# Minibinder substitutions at the interface with Q9ZU90

The target was the protein with UniProt accession Q9ZU90.

Target sequence: MKTELEEEEEEEWRSVHEVLLIVLPYLHSLFELLSMIRVSRSLRDAIRDETALWTKLVIEPPLSSRLTDDILSEFSSKSAGKLKTLILRQCLMVTNKGLRRVVDANPLITKIIVPGCSGLTPEGIMECVESLSKNNHKLETLHINGVNGFTKQHLSALYTYLSSEGTIDLEVCPKCDEVRMIPSCSRESCNQKQRKCRGCWLCIPRCAECAVCLVGSDTESQEAACGNDDVLCLECWLVLPKCRFCNKPYCTNHSSRRHEIAITDAASRPSFECEACYYRAGTNPYEVDYQI

Starting binder: TDQERINDYMQEANELQDEGNYELAVLMFFLAIFISREHNDKTMVAQIYNRLATLFSQMGNHELAIWWYLFALDVATELGDQETIQDVRDELERIKSQHE

Co-folded model of the target and the binder:
């Protein structure tokens, strides 16, 4: 029988590997993986050797702003050809060549989610999807909102490569007849069967935060700090933090543009300065220089 | 309960971090953060981001520390948590001064 001291020592020797196995089902983000591989060589080696972790590759802001084709290829190679889900959000430096390289190396991909990747083109997407269709492989999900220049012909061809229940986040707008993203609206009066507010962002005024349509009662439209005619419904405007000087909020997607103001009074509401007000004042902001 | 699990993971992670056992501390922080995200507990998420940033700063990895501080700052700003905002700004200034 082990002594009480030996049992305590064994309980204190919980291995990094045992805890990593518990964490494994929840790891999806590249940034989380990057953080863990920088802790120790032991974690790096365990994560590298666990190829199941690399069936899903997710790259989002802020890391997405630094992602080049070469860096993307390096990270995707860790899947050893087993990548199934590729999510690149706002990766402006990724080109058709970089995406094609990943797709060619990973023939099992069923989900391509690349919103806001403006370095990609419809032709580049078509080539990637066509390459994946070999050997009767069917793509399940294709999210390409933010890639400019899709036509009805592109959309029709893309659907020939998807599974029968596959989805594309673009469709023909019933208002302008262009291939666009058509947001869903949570208003009860906008039942999808009725399609009263069905249309793209250019055809239907919508809240920049929650995407509800702003047709009908126009008293709900409020100006956002985001610019470019962005507006908010009253409900979102009321709950979003406001610029201290102009009283306009950013939507959540643009919240990184806030310049924080130190609170000098515990009773004061939290506040920030929007970009327009900040640069008008000519302040010298604190800046953090970062590289990965 | 899940809240009790979060608190236990956070306590354990903080103790491990103080002992310099960064491998287990990071993993415990990730366990806490996954549960916190599932419950949409943004206050706890911001605290854990700040702890991760401090951990990487202690390890000398200032690049990752800055990124985790920026994540913490973003969430704390959304919540209006001025104490966290000020703590993060103080740590970012400390890192900047080490590079001068």
């Amino acid at each position: 029988m082990k002594t009480e001291l030996e049992e305590e020592e064994e309980e204190e020797w919980r291995s990094v590997h045992e805890v990593l196995l518990i964490v494994l089902p929840y790891l999806h983000s590249l940034f989380e993986l990057l953080s863990m591989i920088r802790v120790s060589r032991s974690l790096r080696d365990a994560i590298r050797d666990e190829t199941a972790l690399w069936t899903k590759l997710v790259i989002e802001p802020p890391l997405s702003s630094r992602l080049t084709d070469d860096i993307l290829s390096e990270f995707s190679s860790k899947s050893a050809g087993k990548l199934k889900t590729l999510i690149l959000r706002q990766c402006l430096m990724v080109t058709n060549k970089g995406l094609r390289r990943v797709v060619d190396a990973n023939p099992l991909i069923t989900k391509i989610i690349v919103p806001g990747c403006s370095g990609l083109t419809p032709e580049g997407i078509m080539e990637c999807v066509e390459s994946l269709s070999k050997n009767n492989h069917k793509l399940e999900t294709l999210h390409i909102n933010g890639v400019n220049g899709f036509t009805k012909q592109h959309l029709s061809a893309l659907y020939t490569y998807l599974s029968s229940e596959g989805t594309i986040d673009l469709e023909v707008c019933p208002k302008c007849d262009e291939v666009r993203m058509i947001p869903s609206c949570s208003r009860e009066s906008c039942n999808q069967k009725q399609r009263k507010c069905r249309g793209c962002w250019l055809c239907i005024p919508r809240c920049a935060e929650c995407a509800v349509c702003l047709v009908g009662s126009d008293t709900e439209s409020q100006e956002a700090a985001c610019g470019n005619d962005d507006v908010l419904c009253l409900e979102c405007w009321l709950v979003l933090p406001k610029c201290r000087f102009c009283n306009k909020p950013y939507c959540t997607n643009h919240s990184s543009r806030r310049h924080e103001i130190a609170i000098t009074d515990a009773a004061s509401r939290p506040s920030f300065e929007c970009e327009a007000c900040y640069y008008r004042a000519g302040t010298n902001p604190y800046e953090v220089d970062y590289q990965i | 309960t899940d809240q009790e699990r979060i608190n236990d993971y956070m306590q354990e992670a903080n103790e491990l971090q103080d002992e310099g056992n960064y491998e287990l501390a990071v993993l415990m922080f990730f366990l806490a953060i996954f549960i916190s995200r599932e419950h949409n507990d943004k206050t706890m998420v911001a605290q854990i981001y700040n702890r991760l940033a401090t951990l990487f700063s202690q390890m000398g990895n200032h690049e990752l520390a800055i990124w985790w501080y920026l994540f913490a700052l973003d969430v704390a700003t959304e919540l209006g948590d001025q104490e966290t905002i000020q703590d993060v700004r103080d740590e970012l200034e400390r890192i900047k001064s080490q590079h001068e």

All structures and effects described here were computed, and none was measured experimentally.

## Helices 2, 4 and 5 of the binder

Design 1 made L70R and F71W in helix 4, and predicted binding was slightly improved over the start. Leu70 had touched target Tyr290, whereas Arg70 found no lasting partner. Trp71 lay against target Phe31 and Pro62, as Phe71 had. The binder also shifted, parting its Thr77 from target Arg258. These contacts did not explain the gain. The design became the reference, the best so far and the basis for further substitutions.

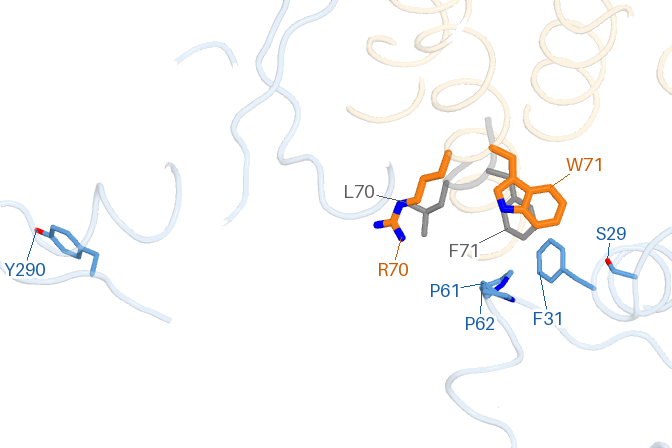
F71W and L70R with target Phe31, Pro62 and Tyr290, showing old side chains in gray, new ones in orange and target residues in blue. Each close-up shows one of several predicted models, with close polar atoms joined by dashes; the text counts only contacts that most of the models share.

Design 2 combined W71F with Q82I and left predicted binding about unchanged. Phe71 covered the same target residues as tryptophan. In helix 5, Gln82 had only grazed target Pro270, while Ile82 rested against both Arg269 and Pro270. Binder Glu23 also gained a hydrogen bond to target Ser42, but the added contacts brought no net benefit, and the reference stayed.

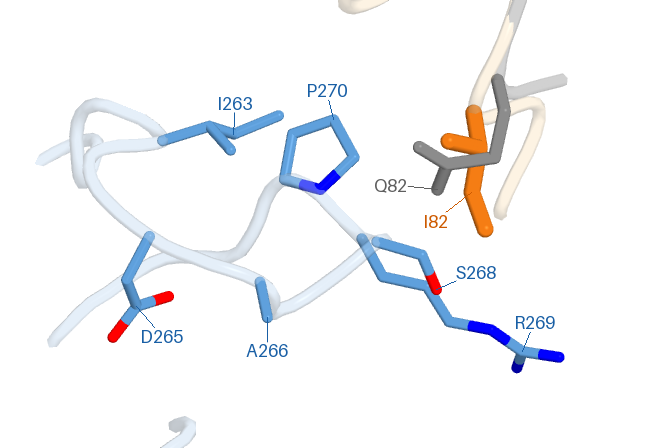
Q82I beside target Arg269 and Pro270.

W71M alone, in design 3, was predicted to be harmless but no improvement, and was not kept. Met71 held the contact with target Phe31 and lost that with Pro62. This suggested that a flexible hydrophobic side chain could serve here about as well as a large aromatic one.

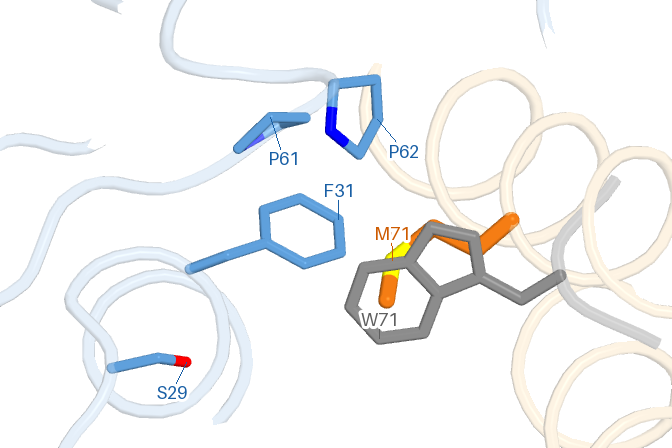
W71M near target Phe31, Pro61 and Pro62.

Design 4, carrying F34L and R89E, was a poorer predicted binder and was dropped. In helix 2, Leu34 kept the phenylalanine's contact with target Tyr26 and also met Val23, though binder Leu27 and Phe30 lost target Val23 and Glu32, respectively. In helix 5, the salt bridge from Arg89 to target Glu260 gave way to neighboring negative charges, and acidic binder residues also approached target Glu8 and Glu9. Repulsion was a plausible cause, but neither substitution was tested alone.

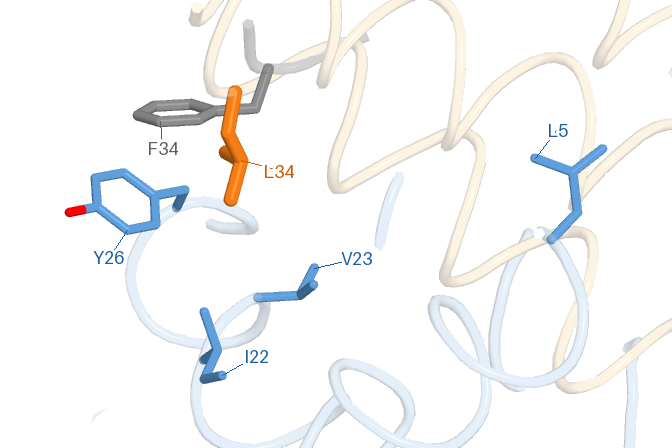
F34L with target Ile22, Val23 and Tyr26.

With R70K and W71F in design 5, predicted binding was essentially unchanged. Lys70, like arginine, had no stable partner, and either ring at position 71 reached target Phe31 and Pro62. Binder Leu27 picked up target Leu43 and binder Thr77 regained target Arg258, to no evident advantage. Neither substitution was retained.

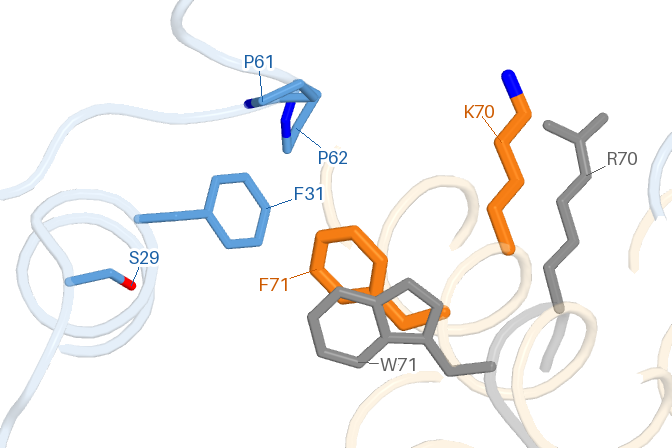
W71F and R70K near target Phe31 and Pro62.

## Binder position 82 and the target's proline patches

In design 6, W71F and Q82F were predicted to strengthen binding. Position 71 kept its partners, while Phe82 settled against target Pro270, which glutamine had only brushed. This design differed from design 2 only in having phenylalanine instead of isoleucine at position 82, which pointed to the aromatic ring. Its flat face probably suited the proline ring better than a branched side chain did. The new reference carried Arg70, Phe71 and Phe82.

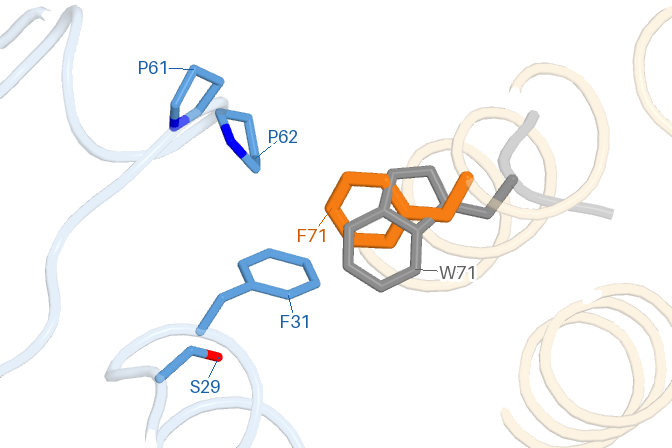
W71F beside target Phe31, Pro61 and Pro62.

Design 7 introduced E38Y and F82Q, and predicted binding was reduced. Position 38 in helix 2 had no regular target contact as either glutamate or tyrosine. Gln82 made only a glancing approach to target Pro270, so loss of the phenylalanine was the likelier explanation. The reference was kept.

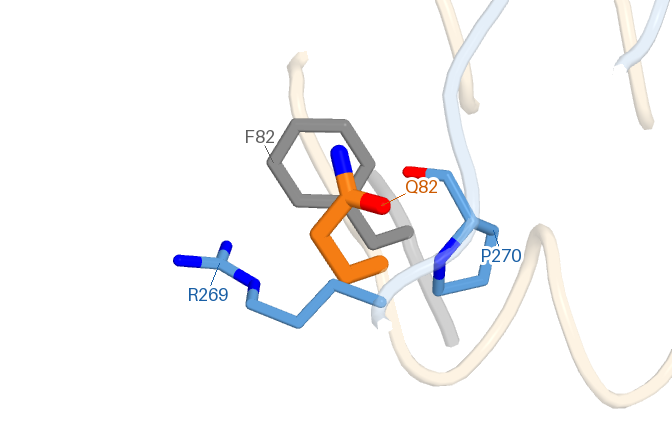
F82Q next to target Arg269 and Pro270.

D81N and F82Q made design 8 less likely to bind, by the model, and were discarded. Binder loop position 81 did not engage the target before or after. Gln82 did lie against target Pro270 this time, suggesting that contact from a polar amide could not replace an aromatic face.

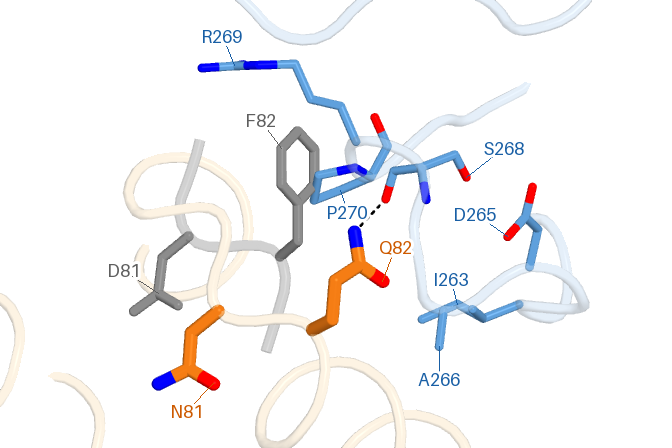
F82Q and D81N with target Asp265, Arg269 and Pro270.

Design 9 paired F71Y with F82Q and was a slightly poorer predicted binder. Tyr71 retained target Phe31 and Pro62, reached Pro61 and hydrogen-bonded to its backbone, while binder Glu78 gained target Thr252. Gln82 stayed against target Pro270. The new interactions may have partly offset the loss of Phe82, but the reference stood.

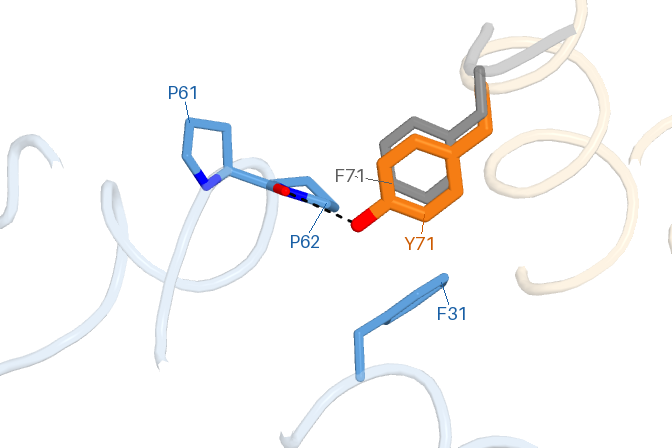
F71Y with target Phe31, Pro61 and Pro62.

D74Y and F82Q, in design 10, were predicted to weaken binding and were not adopted. Asp74 in helix 4 had lacked a partner, whereas Tyr74 met target Pro61 and Pro62, and Gln82 still touched target Pro270. The binder moved, bringing its Trp67 onto target Leu63 and Arg66, but also placing its Arg70 near the like charge of that arginine. This repulsion and the missing Phe82 may have outweighed the added contact.

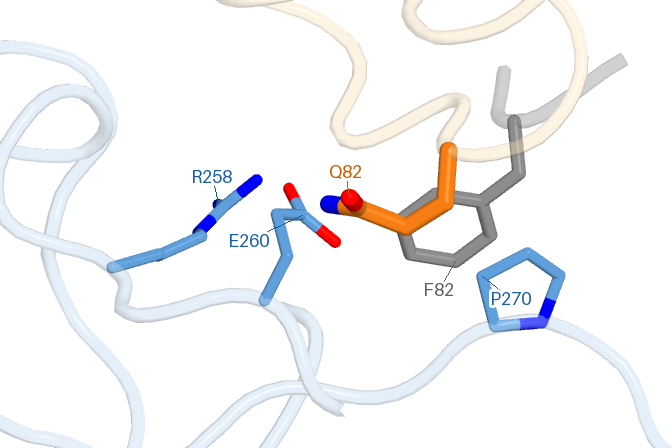
F82Q near target Arg258, Glu260 and Pro270, with the old binder overlaid on the new pose.

## Binder helix 4 and the preceding loop

Design 11 carried N7K, N61E and W67Y, with predicted binding about unchanged. Position 7 in helix 1 remained without a target partner. Loop residue Glu61 leaned on target Arg38, which asparagine had scarcely reached, but formed no salt bridge. Tyr67 kept the tryptophan's contacts with target Phe31 and Pro62, adding Leu63 and a hydrogen bond to Arg66. These and further gains elsewhere did not explain the neutral result, and the design was set aside.

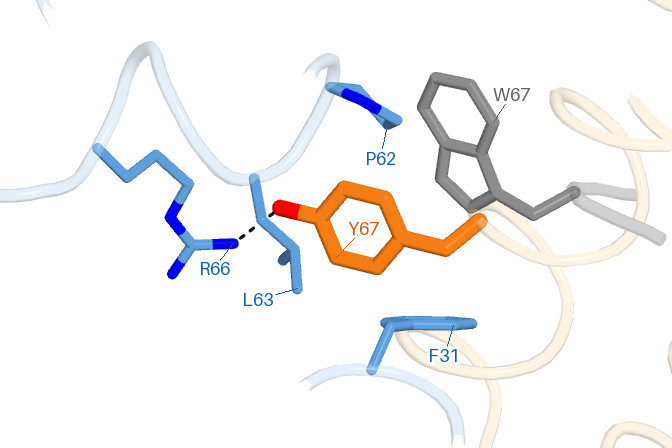
W67Y among target Phe31, Pro62, Leu63 and Arg66.

I33L, N61E and L64F made design 12 a slightly better predicted binder, and all three entered the reference. Position 33 in helix 2 had no consistent contact either way. Glu61 replaced the asparagine's faint contact with a salt bridge to target Arg38. Phe64 kept the leucine's partners, target Phe31, Ser35 and Arg38, and extended to Leu34. Charge pairing and fuller coverage of this target helix could both have contributed.

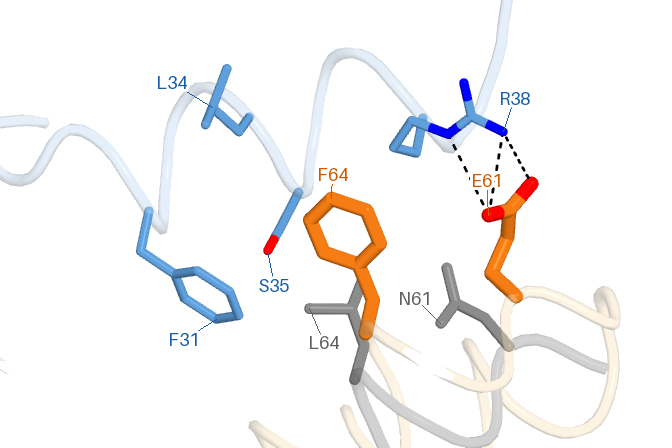
L64F and N61E with target Phe31, Leu34, Ser35 and Arg38.

Design 13 applied L33I, E61N and F82Q, which slightly reduced predicted binding. Position 33 again had no partner, and Asn61 gave up the salt bridge to target Arg38. Phe82 had by now spanned target Pro270, Ser271 and Phe272, of which Gln82 held only Pro270. A new salt bridge from binder Glu63 to target Arg66 may have softened these losses. The reference remained design 12.

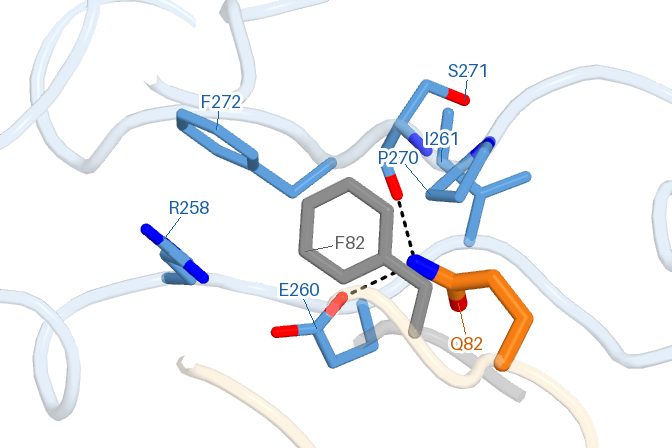
F82Q beside target Pro270, Ser271 and Phe272.

Design 14, with M59L, F71L and K96E, was more likely to bind, by the model, and became the reference. Leu59 in helix 3 preserved the contact with target Val39, and Leu71 those with target Phe31 and Pro62. Position 96 in helix 5 had no steady partner with either charge. Elsewhere, binder Glu63 formed a salt bridge with target Arg66, and binder Trp67 reached target Leu63 and Arg66. The smaller Leu71 may have let helix 4 settle differently, but no single substitution could be credited.

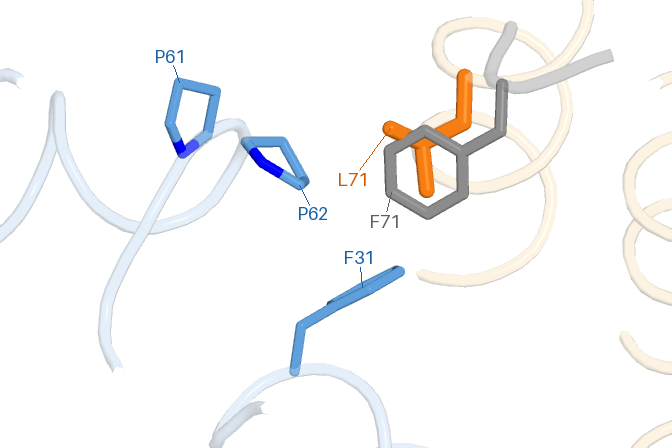
F71L near target Phe31, Pro61 and Pro62.

L79I in design 15 was predicted to be roughly neutral and was not carried forward. Both isomers at this helix 4 position only skimmed target Pro241, suggesting that side-chain shape mattered little there. Other contacts were traded: for example, binder Glu83 gained a salt bridge to target Arg269, while binder Met28 lost target Val19.

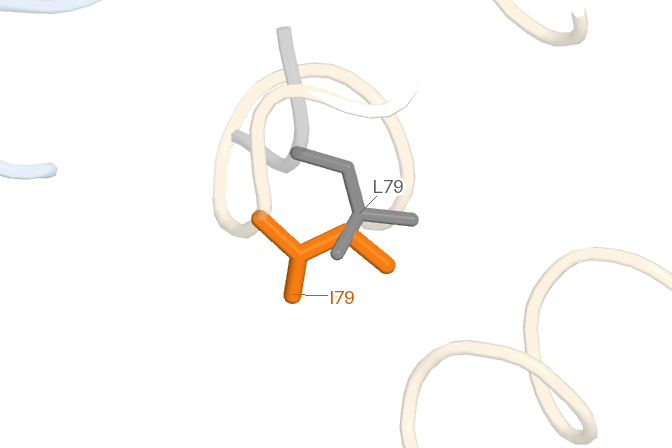
L79I, with no target residue near enough to be drawn.

## The whole interface

Design 14 was the best overall and a far better predicted binder than the start. It carried I33L, M59L, N61E, L64F, L70R, F71L, Q82F and K96E.

Final binder: TDQERINDYMQEANELQDEGNYELAVLMFFLALFISREHNDKTMVAQIYNRLATLFSQLGEHEFAIWWYRLALDVATELGDFETIQDVRDELERIESQHE

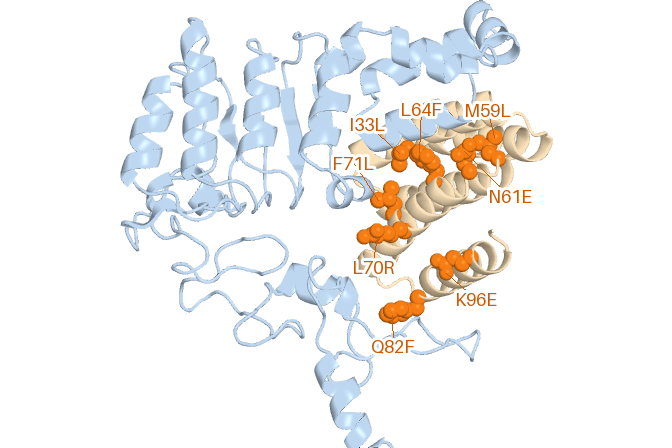
The final complex, with the target in pale blue, the binder in pale orange and side chains that differ from the start as orange spheres.

The predictions favored a broad hydrophobic face against the target's helices. Binder Leu24, Val26, Leu27, Met28, Phe30, Leu31 and Phe34 covered a surface that included target Val16, Val19, Val23, Met36 and Val39, supported by binder Phe56 and Leu59. Most of these were never varied, so their role was inferred from contacts. Binder Phe64, Trp67, Trp68 and Leu71 gathered around target Phe31, with position 71 accepting both aromatic and aliphatic side chains. The clearest preference was for phenylalanine at binder position 82, against target Pro270.

Around these patches, the favored design matched charges: binder Arg37 and Arg89 paired with target Glu32 and Glu260, and binder Glu61 and Glu63 with target Arg38 and Arg66. The predictions argued against replacing Phe82 with glutamine and, less directly, against placing like charges near target Glu260 or Arg66. Extra contacts alone often brought no gain; the model favored an aromatic ring at position 82, hydrophobic cover for the target's helices and complementary charges alongside.